Researcher: A proline set within a helix, beside a phenylalanine, marks the site on our target, a GAF domain-containing protein from Alphaproteobacteria.

The target sequence is: MKKMKLNQNNRKIVNLLSDSKNFKASVFYKKLDVAIKKSVGHKLFTLMVVDNSEKYVERVYSNNKKIYPLLGTKPIPKNAWTNRVIVNKKEFLGSNFNQIKKLFFDYEVIKSLGCGSIINIPIISNKKVLGTLNILHKENYYNKKSISDVKNYAQLLAPFFIIHQMKMKKK

The starting minibinder is: MSLLSQMLKAYNDAATELLMSGDLSKKGIKKKAKELKKKLREIGKENGLTDEEIEEDAKVVVDAFIDMVEFMVREVKKN

In silico complex, binder last:
């Protein structure tokens, strides 16, 4: 087969950008949260922006601000996860809690939220990671198809993250 | 890469290049929109779309690009 024009679902994804109500980044991030929850599913959704020097990170969205608040710029930790996702620009899938426990310092908090699987998608432009989209759900919930589905939404984020990088106060 | 992924990459490249160029004038925006539309047509042809399908899909992506440019102009002006 030669053609695979955009179907209705794919147009809905692109059209998340095409509404005057999306003129604030926070409004767009909330729409993305809702759309990903409906189409892929998540219990926790966060967005992180990496500064231009790749030394600092800031959470710019969280659907659970009580537990994962927006607290400004923090140093990027140097660990296996950072090497995979930020340095090597690879998505990460943690299918079960043991995998999460090995890589994430906050694994007990993640467990307390009923989470045991995770996807992290790097947002890439000009061979640099601008930030990450992060979703978590119960153990064994996400698979490789989940990655493909969420990546379609993640591709909308680059211009928003670049603008946020311009606003970041600390490099 | 899927058709959606290819078209969104073209969208991201266009928006990023416009933003990094610092040329958010009407002329700069029009030039970038024209370049994006040309790239989307190339993507459509490579994926076997008819001319009508190409125009349909390109319009969706270009309209999204224009809305993003309006956001970019507003945000850059604030900074």
């Amino acid at each position: 087969m030669k053609k695979m024009k955009l179907n209705q679902n794919n147009r809905k994804i692109v059209n998340l950008l095409s509404d005057s109500k999306n003129f604030k980044a926070s409004v767009f991030y909330k729409k993305l949260d809702v759309a990903i929850k409906k189409s892929v599913g998540h219990k926790l959704f966060t967005l992180m922006v990496v500064d231009n020097s790749e030394k600092y990170v800031e959470r710019v969205y969280s659907n659970n601000k009580k537990i994962y608040p927006l607290l400004g710029t923090k140093p990027i930790p140097k660990n296996a996860w950072t090497n995979r996702v930020i340095v090597n620009k690879k998505e990460f899938l943690g299918s079960n809690f043991n995998q999460i426990k090995k890589l994430f310092f906050d694994y007990e908090v993640i467990k307390s939220l009923g989470c045991g699987s995770i996807i992290n998608i790097p947002i890439i432009s000009n061979k640099k990671v601008l930030g990450t989209l992060n979703i978590l759900h119960k153990e064994n919930y996400y698979n490789k198809k989940s990655i493909s589905d969420v990546k379609n939404y993640a591709q909308l984020l680059a211009p928003f993250f670049i603008i946020h990088q311009m606003k970041m106060k600390k490099k | 890469m899927s058709l959606l992924s290819q078209m969104l990459k073209a969208y991201n490249d266009a928006a990023t290049e416009l933003l990094m160029s610092g040329d958010l004038s009407k002329k700069g925006i029009k030039k970038k929109a024209k370049e994006l539309k040309k790239k989307l047509r190339e993507i459509g042809k490579e994926n076997g779309l008819t001319d009508e399908e190409i125009e349909e899909d390109a319009k969706v992506v270009v309209d999204a690009f224009i809305d993003m440019v309006e956001f970019m102009v507003r945000e850059v002006k604030k900074n």

Modeller: Every structure and outcome here is a prediction, with no measured affinity behind it. The binder lays its first and third helices across that proline, the target's Pro159, and nearby hydrophobic residues, with lysines and an arginine around the rim.

Researcher: What happens with lysine in place of the binder's Leu3 and glutamine in place of Glu53?

Modeller: That candidate is far less likely to bind, by the model. Leu3, in the first helix, rests against the target's Lys5 and Leu6, whereas lysine only grazes the target. Glutamine, in the third helix, gives up Glu53's contact with Lys5. Making the binder more positive beside a target lysine probably hurts too.

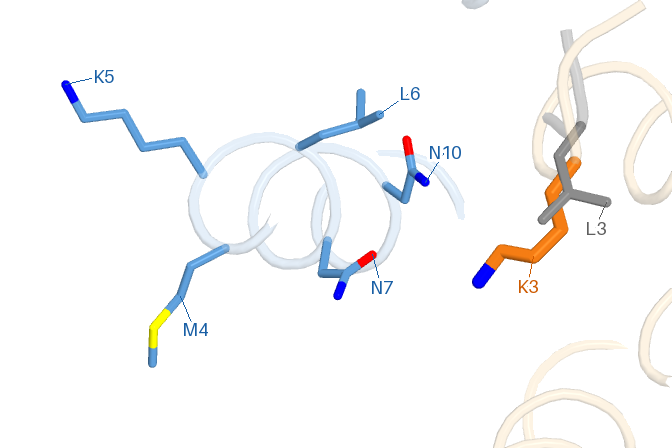
Lysine in place of Leu3 near the target's Lys5, Leu6 and Asn10, with the old side chain gray, the new one orange and target residues blue. In every panel, a dashed line is a polar contact in that particular model; some don't hold up in repeat predictions, and the text doesn't count them.

Researcher: And aspartate in place of Ser5, isoleucine in place of Met68, arginine in place of Phe71 and lysine in place of Arg74?

Modeller: They come out far behind in the prediction, with no reliable placement on the target. Originally, Ser5 and Arg74 hydrogen-bond to the target, while Met68 and Phe71 cover its Phe160. A charged arginine may suit that hydrophobic patch poorly, but the substitutions cannot be separated.

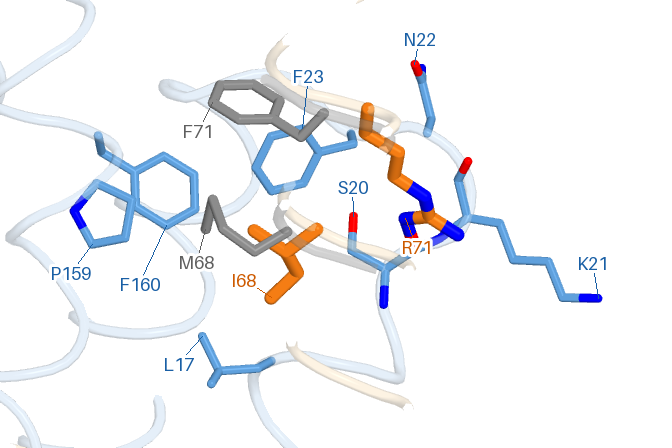
Arginine in place of Phe71 and isoleucine in place of Met68, near the target's Phe23, Pro159 and Phe160.

Researcher: What about tyrosine in place of Leu4 and leucine in place of Asp57?

Modeller: The pair is predicted to impair binding severely, and no dependable complex emerges. Leu4 normally nestles among the target's Leu6, Asn10 and Asn152. Asp57 hydrogen-bonds to the target's Leu6 backbone and forms a salt bridge with its Arg11; a leucine side chain can do neither.

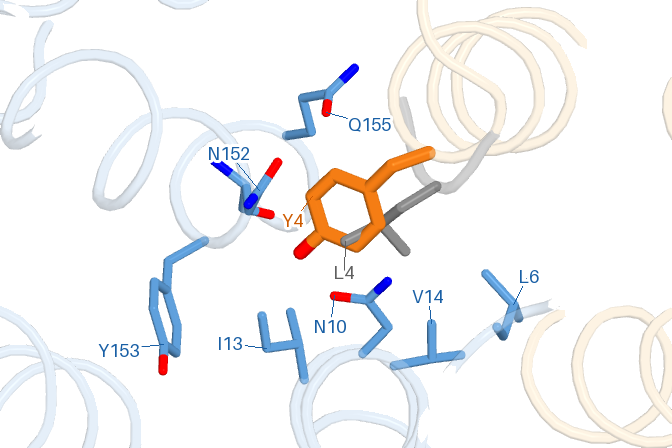
Tyrosine in place of Leu4, overlaid on the earlier pose near the target's Leu6, Asn10 and Asn152.

Researcher: How about lysine in place of Asn12 and phenylalanine in place of Val60?

Modeller: The modelled interface improves, making this the running best. Lysine trades a hydrogen bond to the target's Gln155 backbone for one to its Ile124 backbone, and lies against Ala158. Where valine meets only the target's Val14, phenylalanine also reaches Arg11 and Asn15. Longer reach plausibly helps at either position.

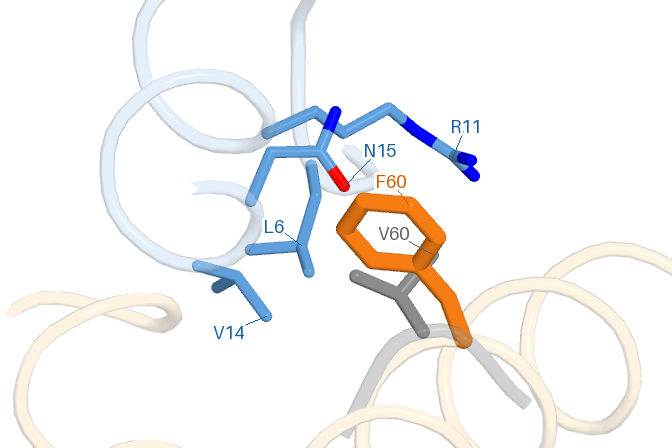
Phenylalanine in place of Val60, beside the target's Arg11, Val14 and Asn15.

Researcher: From there, tyrosine in place of Met20 and aspartate in place of Glu53?

Modeller: This candidate is more likely to bind, by the model, and both substitutions carry forward. Tyrosine, in the first helix, settles against the target's Ile162, which methionine only brushes. Aspartate keeps the contact with the target's Lys5 and adds a salt bridge, perhaps because the shorter acid positions its charge better.

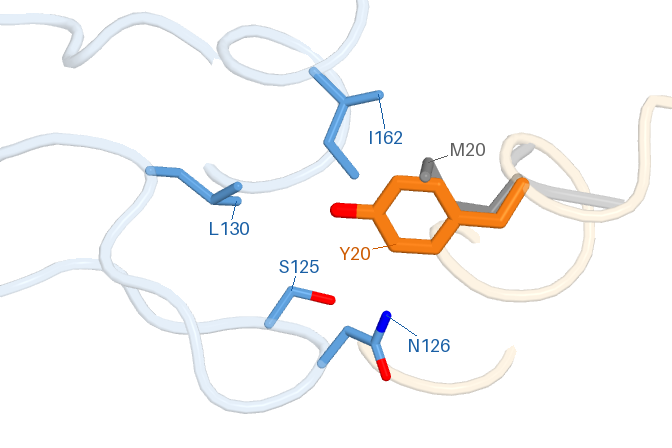
Tyrosine in place of Met20, near the target's Asn126 and Ile162.

Researcher: What do tryptophan in place of Thr16 and tyrosine in place of Asp57 do?

Modeller: The modelled interface deteriorates sharply, and the binder sits differently. Thr16 contacts the target's Ala158 and Ile162, but tryptophan lands by Arg11 and Asn15, while tyrosine ends up at the target's Met166. Added bulk or the loss of Asp57's polar bonds could explain the rearrangement.

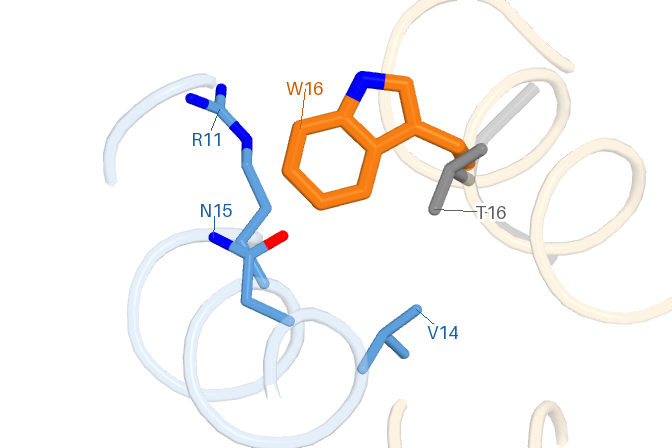
Tryptophan in place of Thr16 near the target's Arg11 and Asn15, with the old binder overlaid on the new pose.

Researcher: And tyrosine in place of Leu3 with methionine in place of Lys12?

Modeller: That comes out behind in the prediction. Tyrosine keeps leucine's partners, the target's Lys5 and Leu6. Methionine touches the target's Gln155 and Ala158 but cannot donate lysine's hydrogen bond to Ile124, a plausible cost. The binder's Asp67 also loses a salt bridge with the target's Lys21.

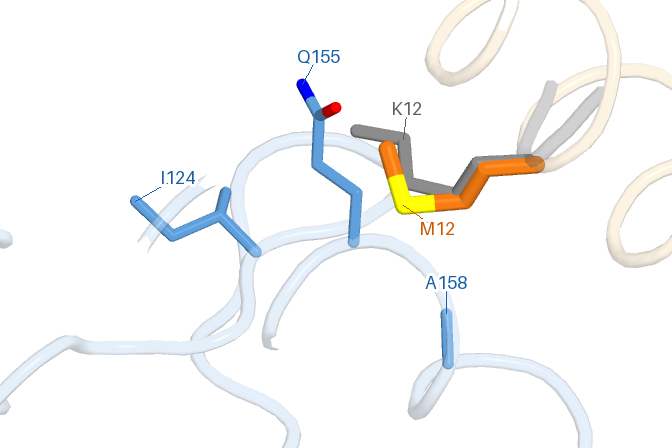
Methionine in place of Lys12, near the target's Ile124, Gln155 and Ala158.

Researcher: What of glutamine in place of Leu49 and valine in place of Met68?

Modeller: Predicted binding is about the same, so the running best stands. Loop residue 49 shifts from the target's Lys5 to Met4, hydrogen-bonding to its backbone. Valine keeps the target's Pro159 and exchanges Phe160 for Leu17. Gains along the binder's first helix may offset contacts lost by its Phe71.

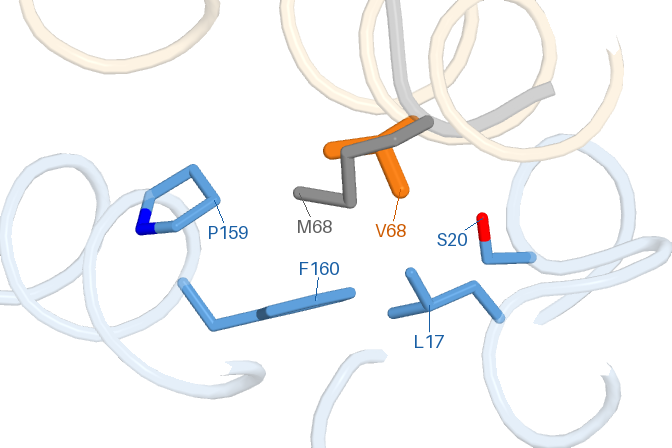
Valine in place of Met68, near the target's Leu17, Pro159 and Phe160.

Researcher: Suppose glutamine in place of Leu49 comes with asparagine in place of Asp67?

Modeller: The prediction is roughly level, and neither is kept. Glutamine again engages the target's Met4. Asparagine gives up the salt bridge to the target's Lys21 but hydrogen-bonds to its Ser18 backbone, possibly an even exchange.

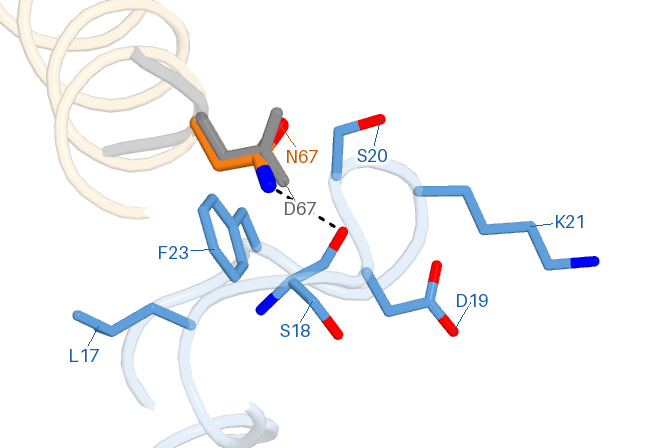
Asparagine in place of Asp67, near the target's Ser18 and Lys21.

Researcher: How do tyrosine in place of Leu8 and aspartate in place of Asn79 fare?

Modeller: By the model, binding becomes far less likely, with no trustworthy pose. Leu8 fits against the target's Asn152 and Gln155, where a ring may be too large. The terminal Asn79 hardly reaches the target's Lys167, so crowding at position 8 is my suspicion, though it is not isolated.

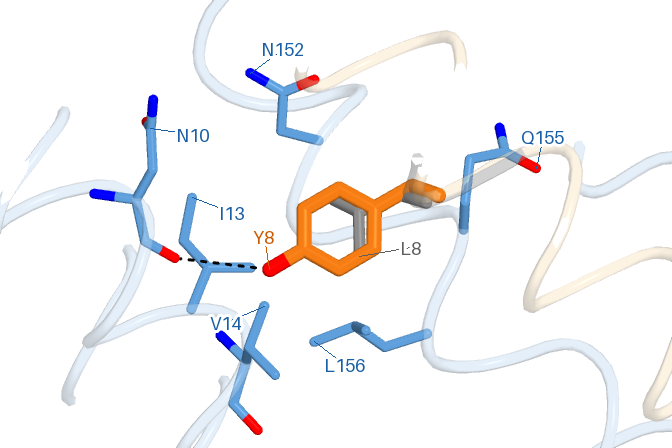
Tyrosine in place of Leu8, near the target's Asn152, Gln155 and Leu156.

Researcher: What about glutamate in place of Lys9, arginine in place of Lys39, valine in place of Met68 and leucine in place of Asn79?

Modeller: Together they are predicted to improve binding, giving a new running best. Glutamate hydrogen-bonds to the target's Gln155, which lysine only skims. Valine adds the target's Leu17 to Pro159 and Phe160. Leucine turns a glancing contact into packing against the target's Met166 and Lys167, whose long side chains offer nonpolar surface, and its backbone bonds to Lys170. Position 39, in the second helix, stays off the interface. No single substitution can take the credit.

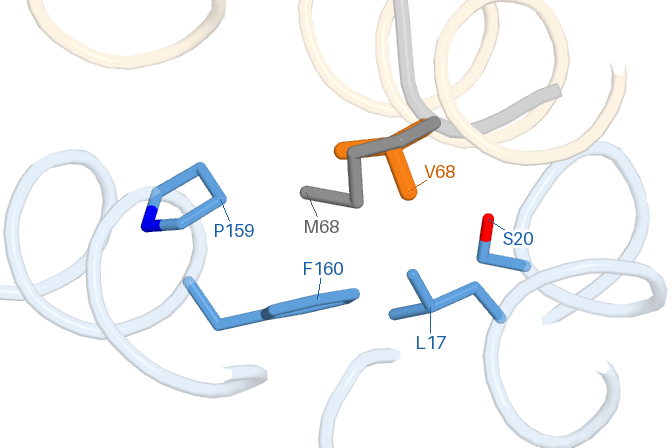
Valine in place of Met68, with the target's Leu17, Ser20, Pro159 and Phe160.

Researcher: Then glutamine in place of Glu9, tryptophan in place of Asp57, tyrosine in place of Val68 and methionine in place of Val76?

Modeller: This candidate falls far behind in the prediction and has no credible docked position. Asp57's salt bridge becomes impossible, and tyrosine may overfill valine's space by the target's Pro159. Glu9's hydrogen bond could also suffer, while Val76 has little contact to lose.

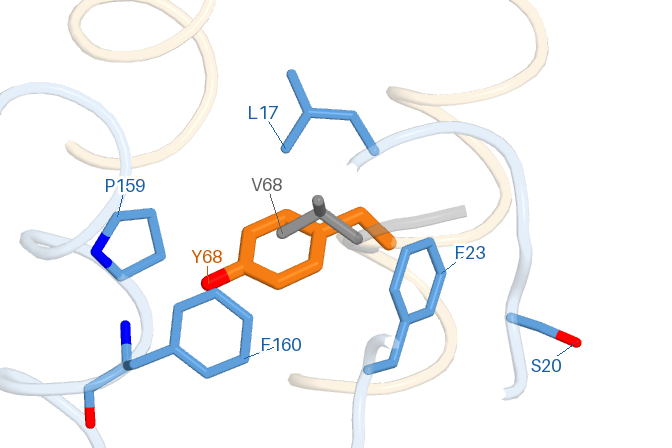
Tyrosine in place of Val68, near the target's Leu17, Pro159 and Phe160.

Researcher: And glutamine in place of Asn47 with tryptophan in place of Met72?

Modeller: Predicted binding is greatly impaired. Position 47 loses only a faint touch on the target's Lys3. Tryptophan extends beyond methionine's partner, the target's Pro159, to Ile163 and Met166. However, the binder's Leu19 loses Ile163, and its Ser5 no longer bonds to the target's Gln155. The large ring may displace the first helix.

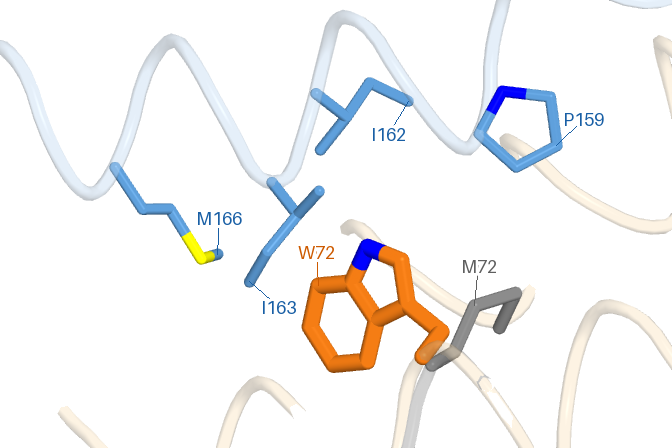
Tryptophan in place of Met72, near the target's Pro159, Ile163 and Met166.

Researcher: What follows from leucine in place of both Val61 and Asp67?

Modeller: The modelled interface deteriorates badly. Leu61 sits more firmly on the target's Val14, but the binder's Phe60 loses that contact. Leu67 still touches the target's Ser18, yet forfeits the bonds to Ser20 and Lys21. Since asparagine seems tolerated here, polarity may matter more than charge.

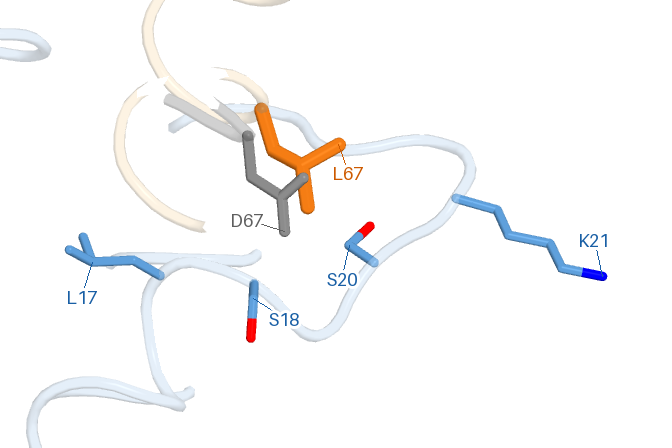
Leucine in place of Asp67, near the target's Ser18, Ser20 and Lys21.

Researcher: How about methionine in place of Leu8, aspartate in place of Tyr11, tyrosine in place of Phe60 and asparagine in place of Glu70?

Modeller: That is much less likely to bind, by the model. Tyr11 covers the target's Leu17, Leu156 and Pro159 and bonds to the Leu156 backbone; aspartate abandons nearly all of this, and its charge probably suits the patch poorly. The target's Val14 gains Met8 but loses position 60, and hydrogen bonds to its Gln155 disappear. Glu70 is marginal to begin with.

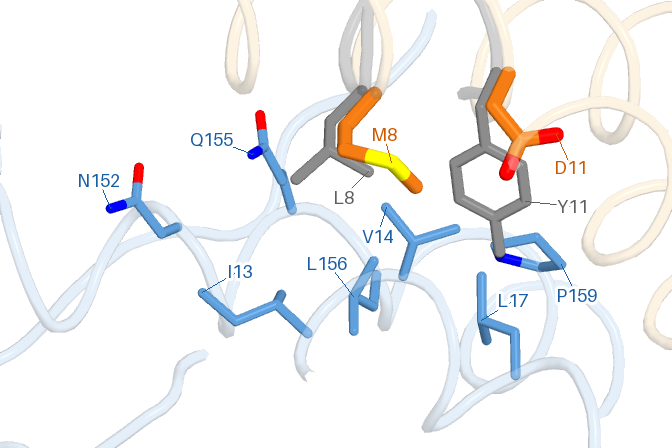
Methionine in place of Leu8 and aspartate in place of Tyr11, near the target's Leu17, Leu156 and Pro159.

Researcher: Which design is best overall?

Modeller: The one carrying Glu9, Lys12, Tyr20, Arg39, Asp53, Phe60, Val68 and Leu79. It comes out far ahead of the start in the prediction, with a confidently modelled interface.

Its sequence is: MSLLSQMLEAYKDAATELLYSGDLSKKGIKKKAKELKKRLREIGKENGLTDEDIEEDAKFVVDAFIDVVEFMVREVKKL

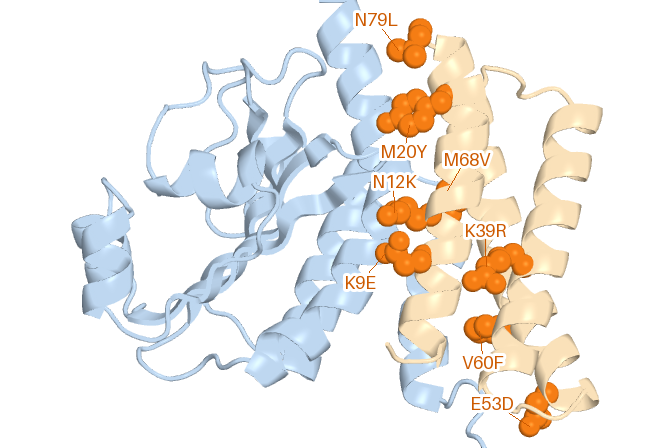
The final complex, with the target pale blue, the binder pale orange and side chains differing from the start as orange spheres.

Researcher: So what does this target want from a binder?

Modeller: The predictions favor a hydrophobic centre, with the binder's Leu8, Tyr11, Leu19, Val68, Phe71 and Met72 over the surface around the target's Pro159. Aromatic side chains at binder positions 20 and 60, and leucine at 79, extend that cover. At the rim, they favor acids at 53 and 57 facing the target's Lys5 and Arg11, a polar residue at 67, hydrogen-bonding groups at 5 and 9 for the target's Gln155, and a long donor at 12.

The cautions come from combined substitutions, so they remain inferences: avoid replacing the binder's Asp57, putting charges at 3, 11 or 71, or forcing large rings into 4, 8, 16, 68 or 72.